Designing a minibinder against a Mucorineae sulfhydryl oxidase

The target is a sulfhydryl oxidase from Mucorineae.

Target sequence: MTTQEKTNWQKENCPVDVEQLGRATWTLLHTAAAYYPDRPAPSQMESMRAFMTSIMEHYPCFGEEFKMYLEQEPVRVGNRKKLSAWLCRQHNKVNEKLGKPTFDCSLVFDRWLQGINKACEQ

Starting binder sequence: MPLSEEEILARLPEPREAVRPWARLAYDVAVKQGNIPFARAIYRIYKSIFGNGSGSDDDDDDDADFLKKIEKYLKKN

In silico complex, binder last:
């Protein structure tokens, strides 16, 4: 019986296709962070900030939570390491709200790659 | 044993190429939900990356068709 494995709130507010979108979105965001330069130009910083905030602020079911998270901790676009760690912290905030395990953001590349291969069957 | 940064980057898809399948999935979700603000955000992201036809391959035509599809949807709503 799989209906009791998700909260009633999740089923009523976050249907299965939104969950599939969530996994694809995390893959996209973490991939973009991994390719982000160590020494980004100012235009690259502006583009990455807009990219991350546009996706998060308008994301279905979590848009209001993401607006709050972004106010508490704005996007870190100064270099790849800062951006990747920041993104990992936002991912952990979502996982905590969903009752999922969190991971150590100091190992973000390793943990994200392992998570993609295991959870998403890509 | 943890992978090095170089090994991780070698295993990830190019981020520009990841936007296309994501955007199409996200648009399908937005339309099913009637989520106009999300559809608009998808349009703005996609247009900012692909809207000027910076590539020289056949994907430019598909990008233009997708953007027009979203534009029609946003115009009606």
């Amino acid at each position: 019986m799989t209906t009791q494995e998700k909260t009633n709130w999740q089923k009523e507010n976050c249907p299965v296709d939104v969950e599939q979108l969530g996994r694809a979105t995390w893959t996209l965001l973490h991939t973009a962070a991994a390719y982000y330069p160590d020494r980004p130009a100012p235009s690259q910083m502006e583009s990455m900030r807009a990219f991350m905030t546009s996706i998060m602020e308008h994301y279905p079911c979590f848009g209001e939570e993401f607006k709050m998270y972004l106010e508490q901790e704005p996007v870190r676009v100064g270099n790849r390491k800062k951006l990747s760690a920041w993104l990992c912290r936002q991912h952990n905030k979502v996982n905590e709200k969903l009752g999922k395990p969190t991971f150590d953001c100091s190992l973000v590349f390793d943990r994200w790659l392992q998570g993609i291969n295991k959870a998403c069957e890509q | 044993m943890p992978l090095s940064e170089e090994e991780i980057l070698a295993r990830l898809p190019e981020p520009r190429e990841a936007v296309r399948p994501w955007a199409r999935l996200a648009y399908d979700v937005a339309v099913k939900q009637g989520n106009i603000p999300f559809a608009r955000a998808i349009y703005r992201i996609y247009k900012s990356i692909f809207g000027n036809g910076s590539g020289s391959d056949d994907d430019d035509d598909d990008d233009a068709d997708f953007l027009k599809k979203i534009e029609k949807y946003l115009k009606k709503n």

Everything said here about structures and binding comes from computational prediction, not from measurement.

The binder mutation F38T is likely a setback. In the starting design, our initial template, Phe38 sits in the third helix and packs against the target's Leu21, His58 and Pro60. With threonine there, no reliable binding pose emerges. A short, polar side chain probably cannot cover the surface that the aromatic ring does, so the template keeps Phe38.

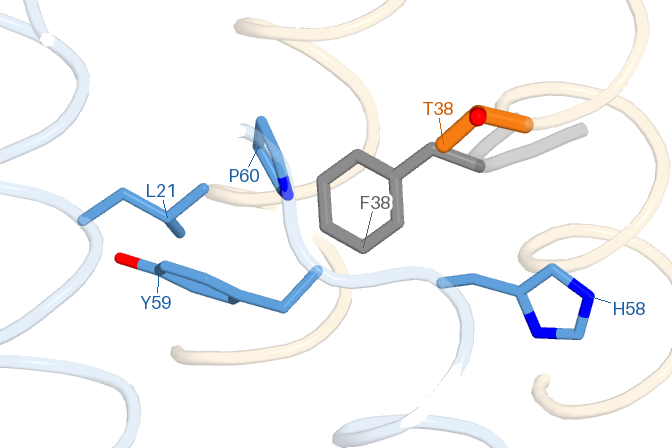
F38T on the earlier pose, near target Leu21, His58, Tyr59 and Pro60, with the old side chain in gray, the new one in orange and target residues in blue. These views use one predicted model apiece and draw its polar contacts as dashes; a bond that most other predictions lack is treated as absent in the text.

Next we evaluate E14M, L25V and N35Y together, and the result is predicted to bind far more loosely than the template. The binder's Leu25, in the second helix, lies against target Gln20 and Leu21. Its Glu14 only grazes target Tyr35, and its loop residue Asn35 is marginally in touch with target His58 and Pro60. The variant cannot be placed with confidence. Valine has less reach than leucine and suits a helix less well, but any of the three mutations could be responsible.

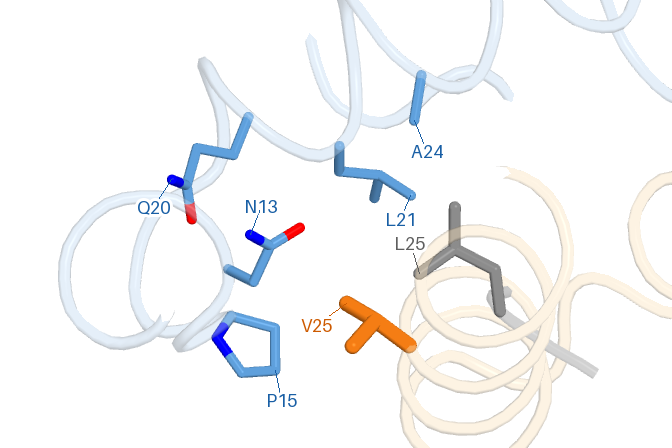
L25V, with target Asn13, Pro15, Gln20, Leu21 and Ala24.

In the variant with R11I, L12T and E14Q, the modelled interaction is weakened. In the template, binder Arg11 ends the first helix against target Leu113, the backbone of Leu12 in the following loop hydrogen-bonds to target Tyr35, and Glu14 brushes that same tyrosine. The variant's pose is uncertain. Isoleucine and threonine both branch close to the backbone and might disturb this turn, though their effects cannot be separated from that of E14Q.

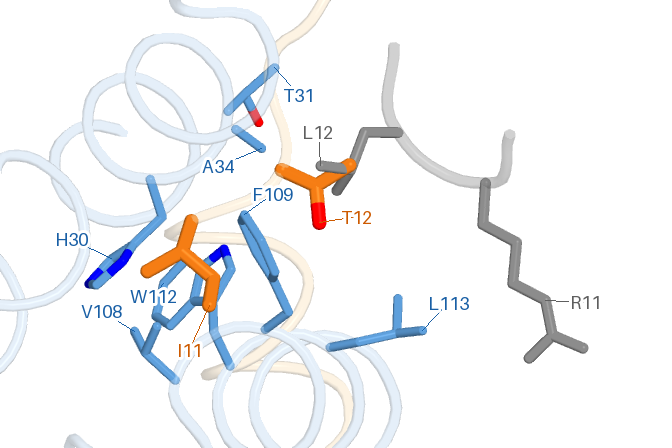
R11I and L12T on the earlier pose, with target Thr31, Ala34, Phe109, Trp112 and Leu113.

For the variant combining P15M, Q33V and F38L, the predicted strength of binding shrinks. Binder Pro15, early in the second helix, rests on target Ala32 and Tyr35, while Gln33 at the far end barely reaches target Pro15, Val18 and Pro60. Leucine at binder position 38 stays hydrophobic but gives up the flat ring that meets target Leu21, His58 and Pro60. With no dependable pose, we cannot tell which change matters.

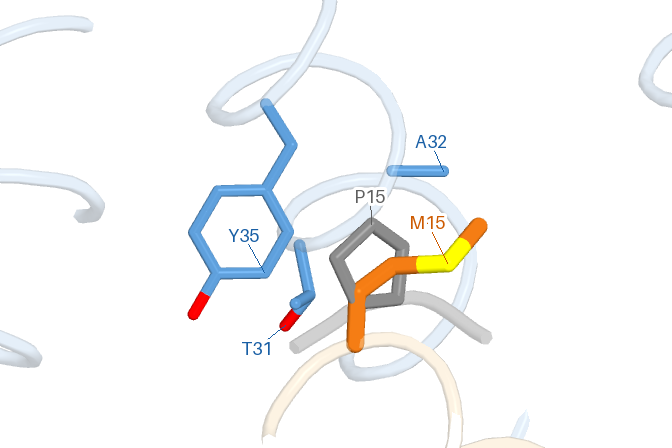
P15M, with target Thr31, Ala32 and Tyr35.

The model says P13F weakens the interface. Binder Pro13 begins the second helix and packs on target Thr31, and the phenylalanine variant has no convincing placement. Proline restricts the backbone and fits well at the start of a helix, so a bulky aromatic replacement may remove useful rigidity or crowd the contact. The template keeps Pro13.

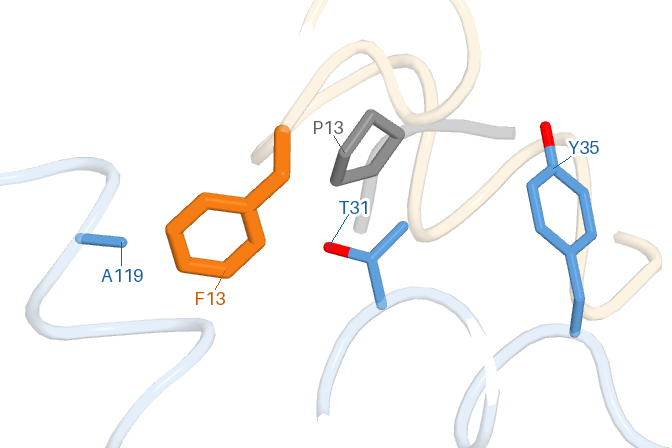
P13F, with target Thr31, Tyr35 and Ala119.

The combination of L3K, P15L and I45V is likely a large setback. Each alters a packing contact: binder Leu3, in the N-terminal loop, meets target Leu113; Pro15 meets target Ala32 and Tyr35; and Ile45, in the third helix, meets target Phe51 and Ile55. No trustworthy pose remains. Putting a charge against a leucine and shortening a side chain on a hydrophobic patch are both plausible costs, but neither is isolated here.

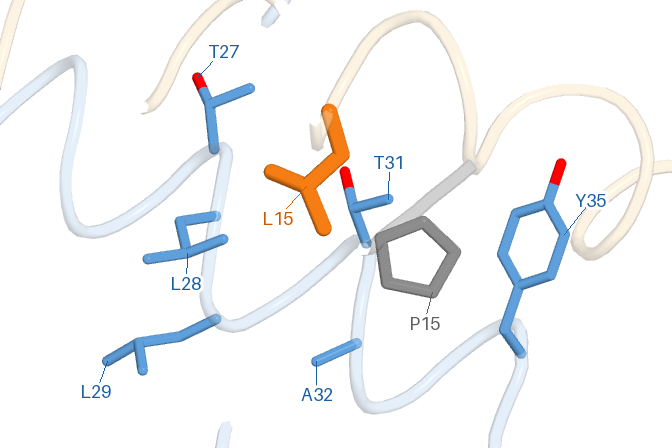
P15L on the earlier pose, with target Leu28, Thr31, Ala32 and Tyr35.

Now E5I, K32R and A64E are evaluated together, and this binder is predicted to hold the target far more tightly than the template does. Binder Glu5, in the first helix, forms a salt bridge with target Arg80 and packs on Phe109, but also lies near the like charge of target Asp38. In the variant the pose shifts. Ile5 packs on target Tyr36, Ser47 and Met48, and its backbone hydrogen-bonds to Ser47. Binder position 32, in the second helix, trades a faint contact with target Asp17 for one with target Pro15, and position 64, in the fourth helix, has no steady contact before or after.

Elsewhere, binder Pro2 gains packing on target Ala41 and Gln44, and the Leu3 backbone bonds to Gln44. Binder Pro15 leaves target Ala32, Val29 leaves target Asp17, and Phe38 leaves target Leu21. Replacing a charge with a hydrophobic anchor at position 5 is an attractive explanation, but the gain belongs to the set. All three mutations enter the new template.

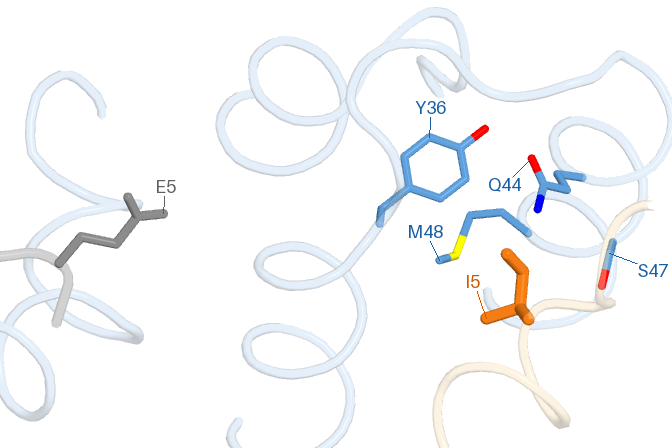
E5I, with the old binder laid onto the new pose, beside target Tyr36, Gln44, Ser47 and Met48.

In the L12E variant, the modelled interaction is strengthened. Binder residue 12, in the loop between the first two helices, packs on target Tyr35 as either leucine or glutamate, so the contacts do not explain the gain. Glutamate may keep its methylene groups against the ring while offering its charge to water. L12E is carried into the template.

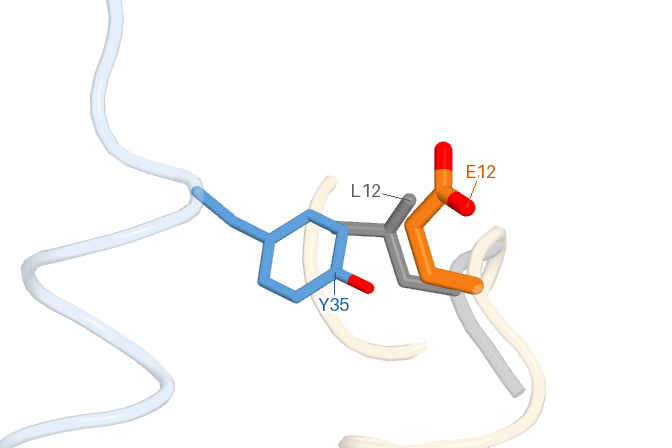
L12E, with target Tyr35.

When F38T is made on this template, the predicted strength of binding shrinks sharply. Binder Phe38 now packs on target His58, Tyr59 and Pro60, and threonine again leaves the pose unresolved. The same mutation has cost something in both poses, which suggests that this patch of rings needs a broad partner.

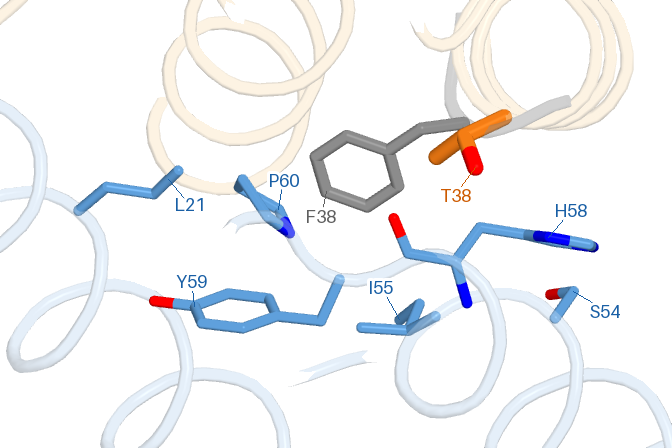
F38T on the earlier pose, with target Ile55, His58, Tyr59 and Pro60.

The model says P15F leaves the interface about as strong as before. Binder Pro15 contacts target Thr31 and Tyr35, whereas phenylalanine reaches target Leu28, Thr31, Ala32 and Phe51. Binder Ile5 picks up target Gln44 and Val19 picks up target Leu28, but Leu9 loses target Phe51. The ring seems to fit, with its new packing perhaps offset by what is given up. The template keeps proline.

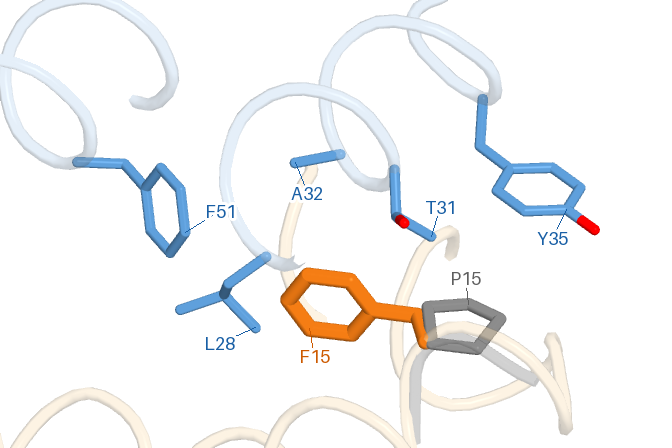
P15F, with target Leu28, Thr31, Ala32, Tyr35 and Phe51.

A26L is likely a major setback. Binder Ala26 lies in the middle of the second helix, against target Leu21, and the leucine variant finds no confident binding mode. There is probably room for little more than a methyl group here. Extra hydrophobic bulk helps only where there is space to receive it, and alanine stays.

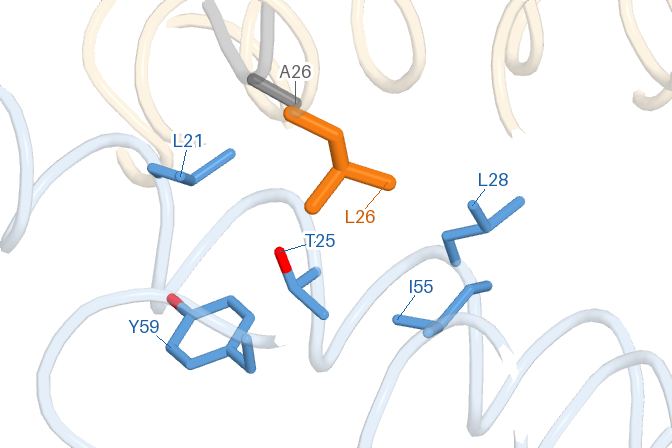
A26L on the earlier pose, with target Leu21, Thr25, Leu28, Ile55 and Tyr59.

With S4T under evaluation, the binder is predicted to be about as tight as the template. Residue 4, in the binder's N-terminal loop, only skims target Ser47 as either serine or threonine. The hydroxyl is retained and the added methyl finds nothing new to pack on, so the template is unchanged.

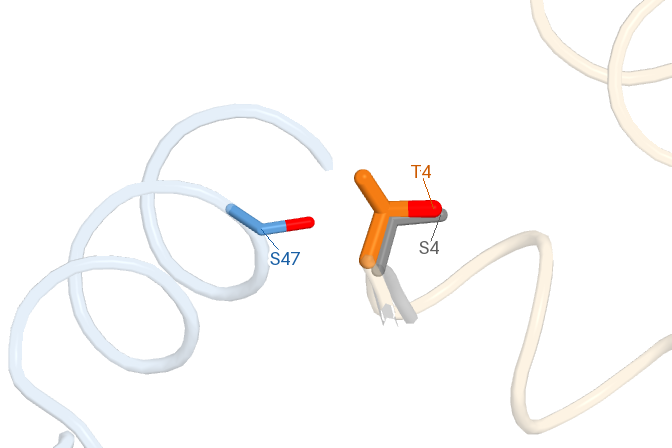
S4T, with target Ser47.

In the E6R variant, the modelled interaction is greatly weakened. Binder Glu6, in the first helix, lightly touches target Ser47 and Phe51, while arginine makes no lasting contact. The pose shifts: binder Arg32 gains packing on target Val16, but Pro2 loses target Ala41 and Gln44, and the Leu3 backbone loses its bond to Gln44. The slight contacts of Glu6 hardly account for this. An acidic residue suits the positive N-terminal end of a helix, so reversing the charge may unsettle the binder itself. Glu6 stays.

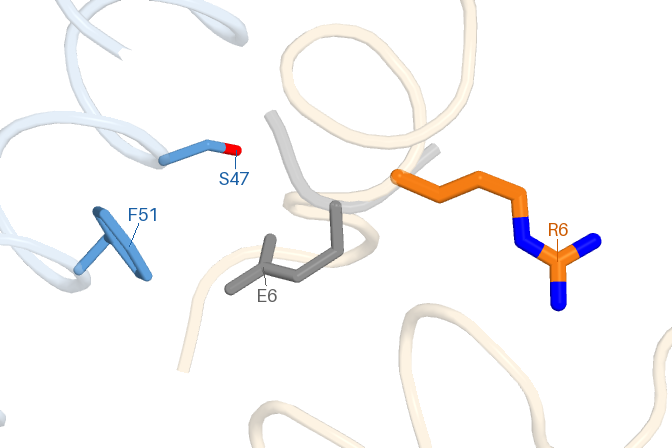
E6R, with target Ser47 and Phe51.

For the R32E variant, the predicted strength of binding falls steeply. In the current template, binder Arg32 forms a salt bridge with target Asp17, which a glutamate would repel. The binder moves, and Glu32 ends up hydrogen-bonded to target Ser43, Ser47 and, through a backbone bond, Gln44, on which it also packs. Meanwhile binder Leu25 and Ala26 come off target Leu21. The new polar bonds apparently cannot repay the lost charge pair and packing, so arginine is kept.

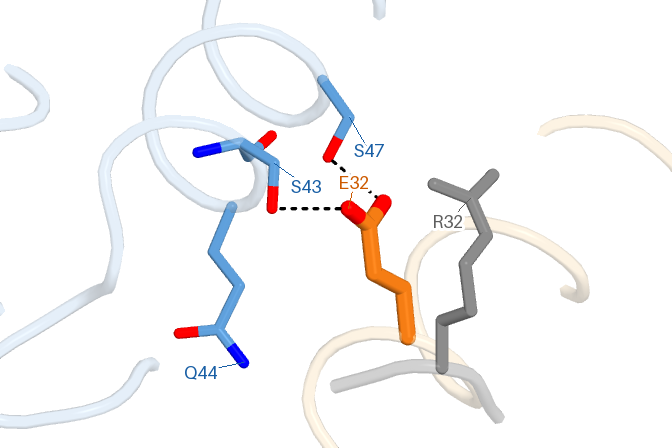
R32E, with the old binder laid onto the new pose, beside target Ser43, Gln44 and Ser47.

The model says L9M, R32E and Q33N together severely weaken the interface. In the template, binder Leu9 in the first helix packs on target Ala32 and Phe51, Arg32 pairs with target Asp17, and Gln33 just brushes target Asn13, Pro60 and Cys61. The variant has no reliable pose. Since R32E alone is very costly, it could account for the result, and we learn little about the other two mutations.

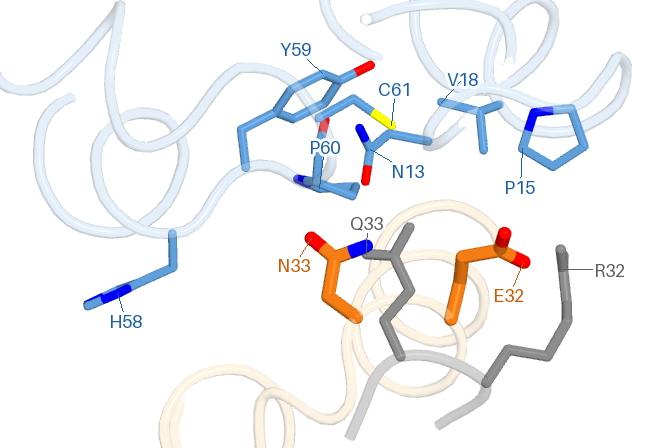
Q33N and R32E on the earlier pose, with target Asn13, Pro15, Val18, Pro60 and Cys61.

The set I8V, E12D and F38L is likely a large step backward. Binder Ile8, in the first helix, packs on target Pro37, Glu12 on target Tyr35, and Phe38 on target His58, Tyr59 and Pro60. Each replacement is chemically conservative but smaller, and the variant cannot be positioned with confidence. Losing reach at several places may add up, although no single mutation can be blamed.

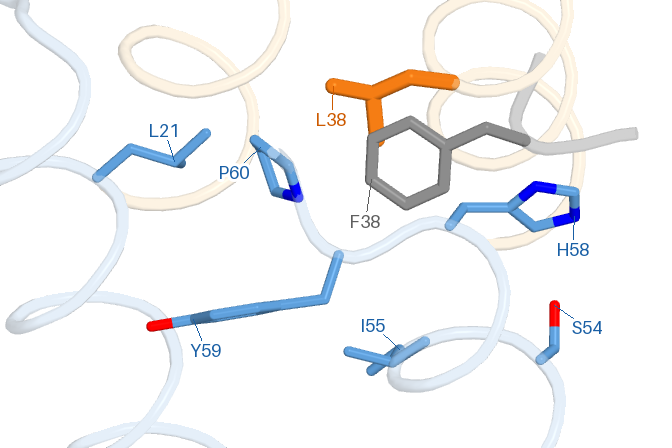
F38L, with target Leu21, Ser54, Ile55, His58, Tyr59 and Pro60.

Turning to L25M, we get a binder expected to hold the target about as tightly as the template. Binder Leu25 packs on target Leu21, and methionine keeps that contact while extending to target Gln20. The site appears to accept either long hydrophobic side chain. With no clear gain, leucine remains.

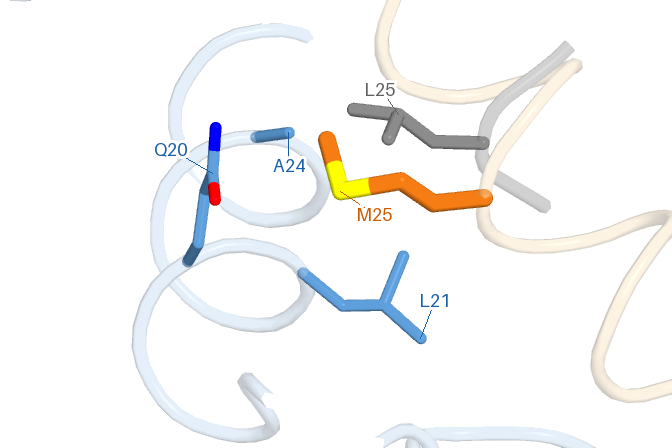
L25M, with target Gln20, Leu21 and Ala24.

In the I5Y variant, the modelled interaction is much weakened. Binder Ile5 packs on target Tyr36, Ser47, Met48 and Phe51, with a backbone hydrogen bond to Ser47. Tyrosine preserves most of this, exchanging only Tyr36 for target Ala32, so the contacts alone do not explain so large a drop. The site may fit a compact aliphatic group better than a long ring with a polar tip. Ile5 stays.

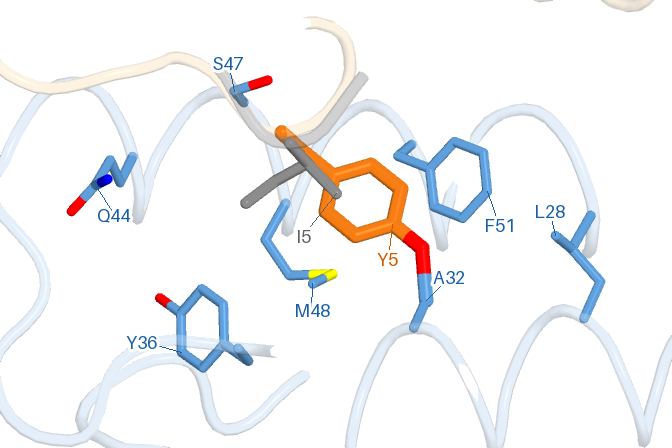
I5Y, with target Ala32, Tyr36, Ser47, Met48 and Phe51.

For the L3Q variant, the predicted strength of binding persists. Binder Leu3 uses its backbone to bond to target Gln44, whereas glutamine bonds to target Ser43 through both backbone and side chain. Binder Pro2 acquires a backbone bond to target Gln44 but stops packing on it and on Ala41. The exchange seems roughly even, and the template keeps leucine.

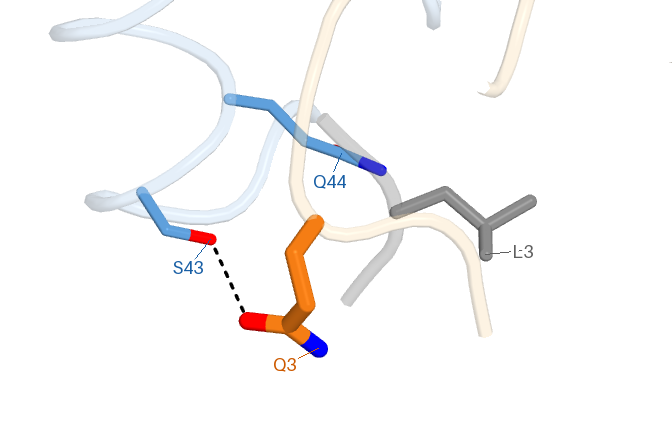
L3Q, with target Ser43 and Gln44.

The best design overall is therefore the template carrying E5I, L12E, K32R and A64E. It is predicted to bind far better than the starting design, and its interface is modelled with confidence.

Final binder sequence: MPLSIEEILAREPEPREAVRPWARLAYDVAVRQGNIPFARAIYRIYKSIFGNGSGSDDDDDDDEDFLKKIEKYLKKN

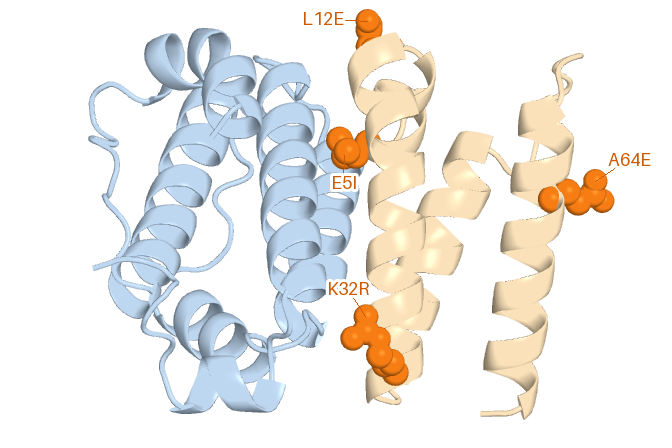
The final complex, with the target in pale blue, the binder in pale orange and the side chains that differ from the start as orange spheres.

Against this target, the predictions favor a binder that covers a largely hydrophobic helical surface. At one end, they prefer isoleucine to tyrosine at binder position 5, against target Tyr36, Ser47, Met48 and Phe51. Binder Pro2, Ile8 and Leu9 pack nearby, and glutamate outperforms leucine at position 12, beside target Tyr35. In the middle, binder Trp22 packs on target Ala24, Thr25, Leu28 and Ile55 and hydrogen-bonds to Thr25, while Ile45 covers target Phe51 and Ile55. Trp22 is never varied and Ile45 only in combination, so their importance is inferred from contacts.

At the other end, the predictions favor a small residue at binder position 26 and leucine or methionine at 25, both against target Leu21. They also favor a positive charge at 32, facing target Asp17, and phenylalanine at 38, on target His58, Tyr59 and Pro60. Binder positions 3, 4 and 15 show some tolerance. The changes to avoid are added bulk at 5 or 26, a small polar residue at 38, charge reversal at 6 or 32 and, on evidence from the starting pose alone, phenylalanine in place of Pro13.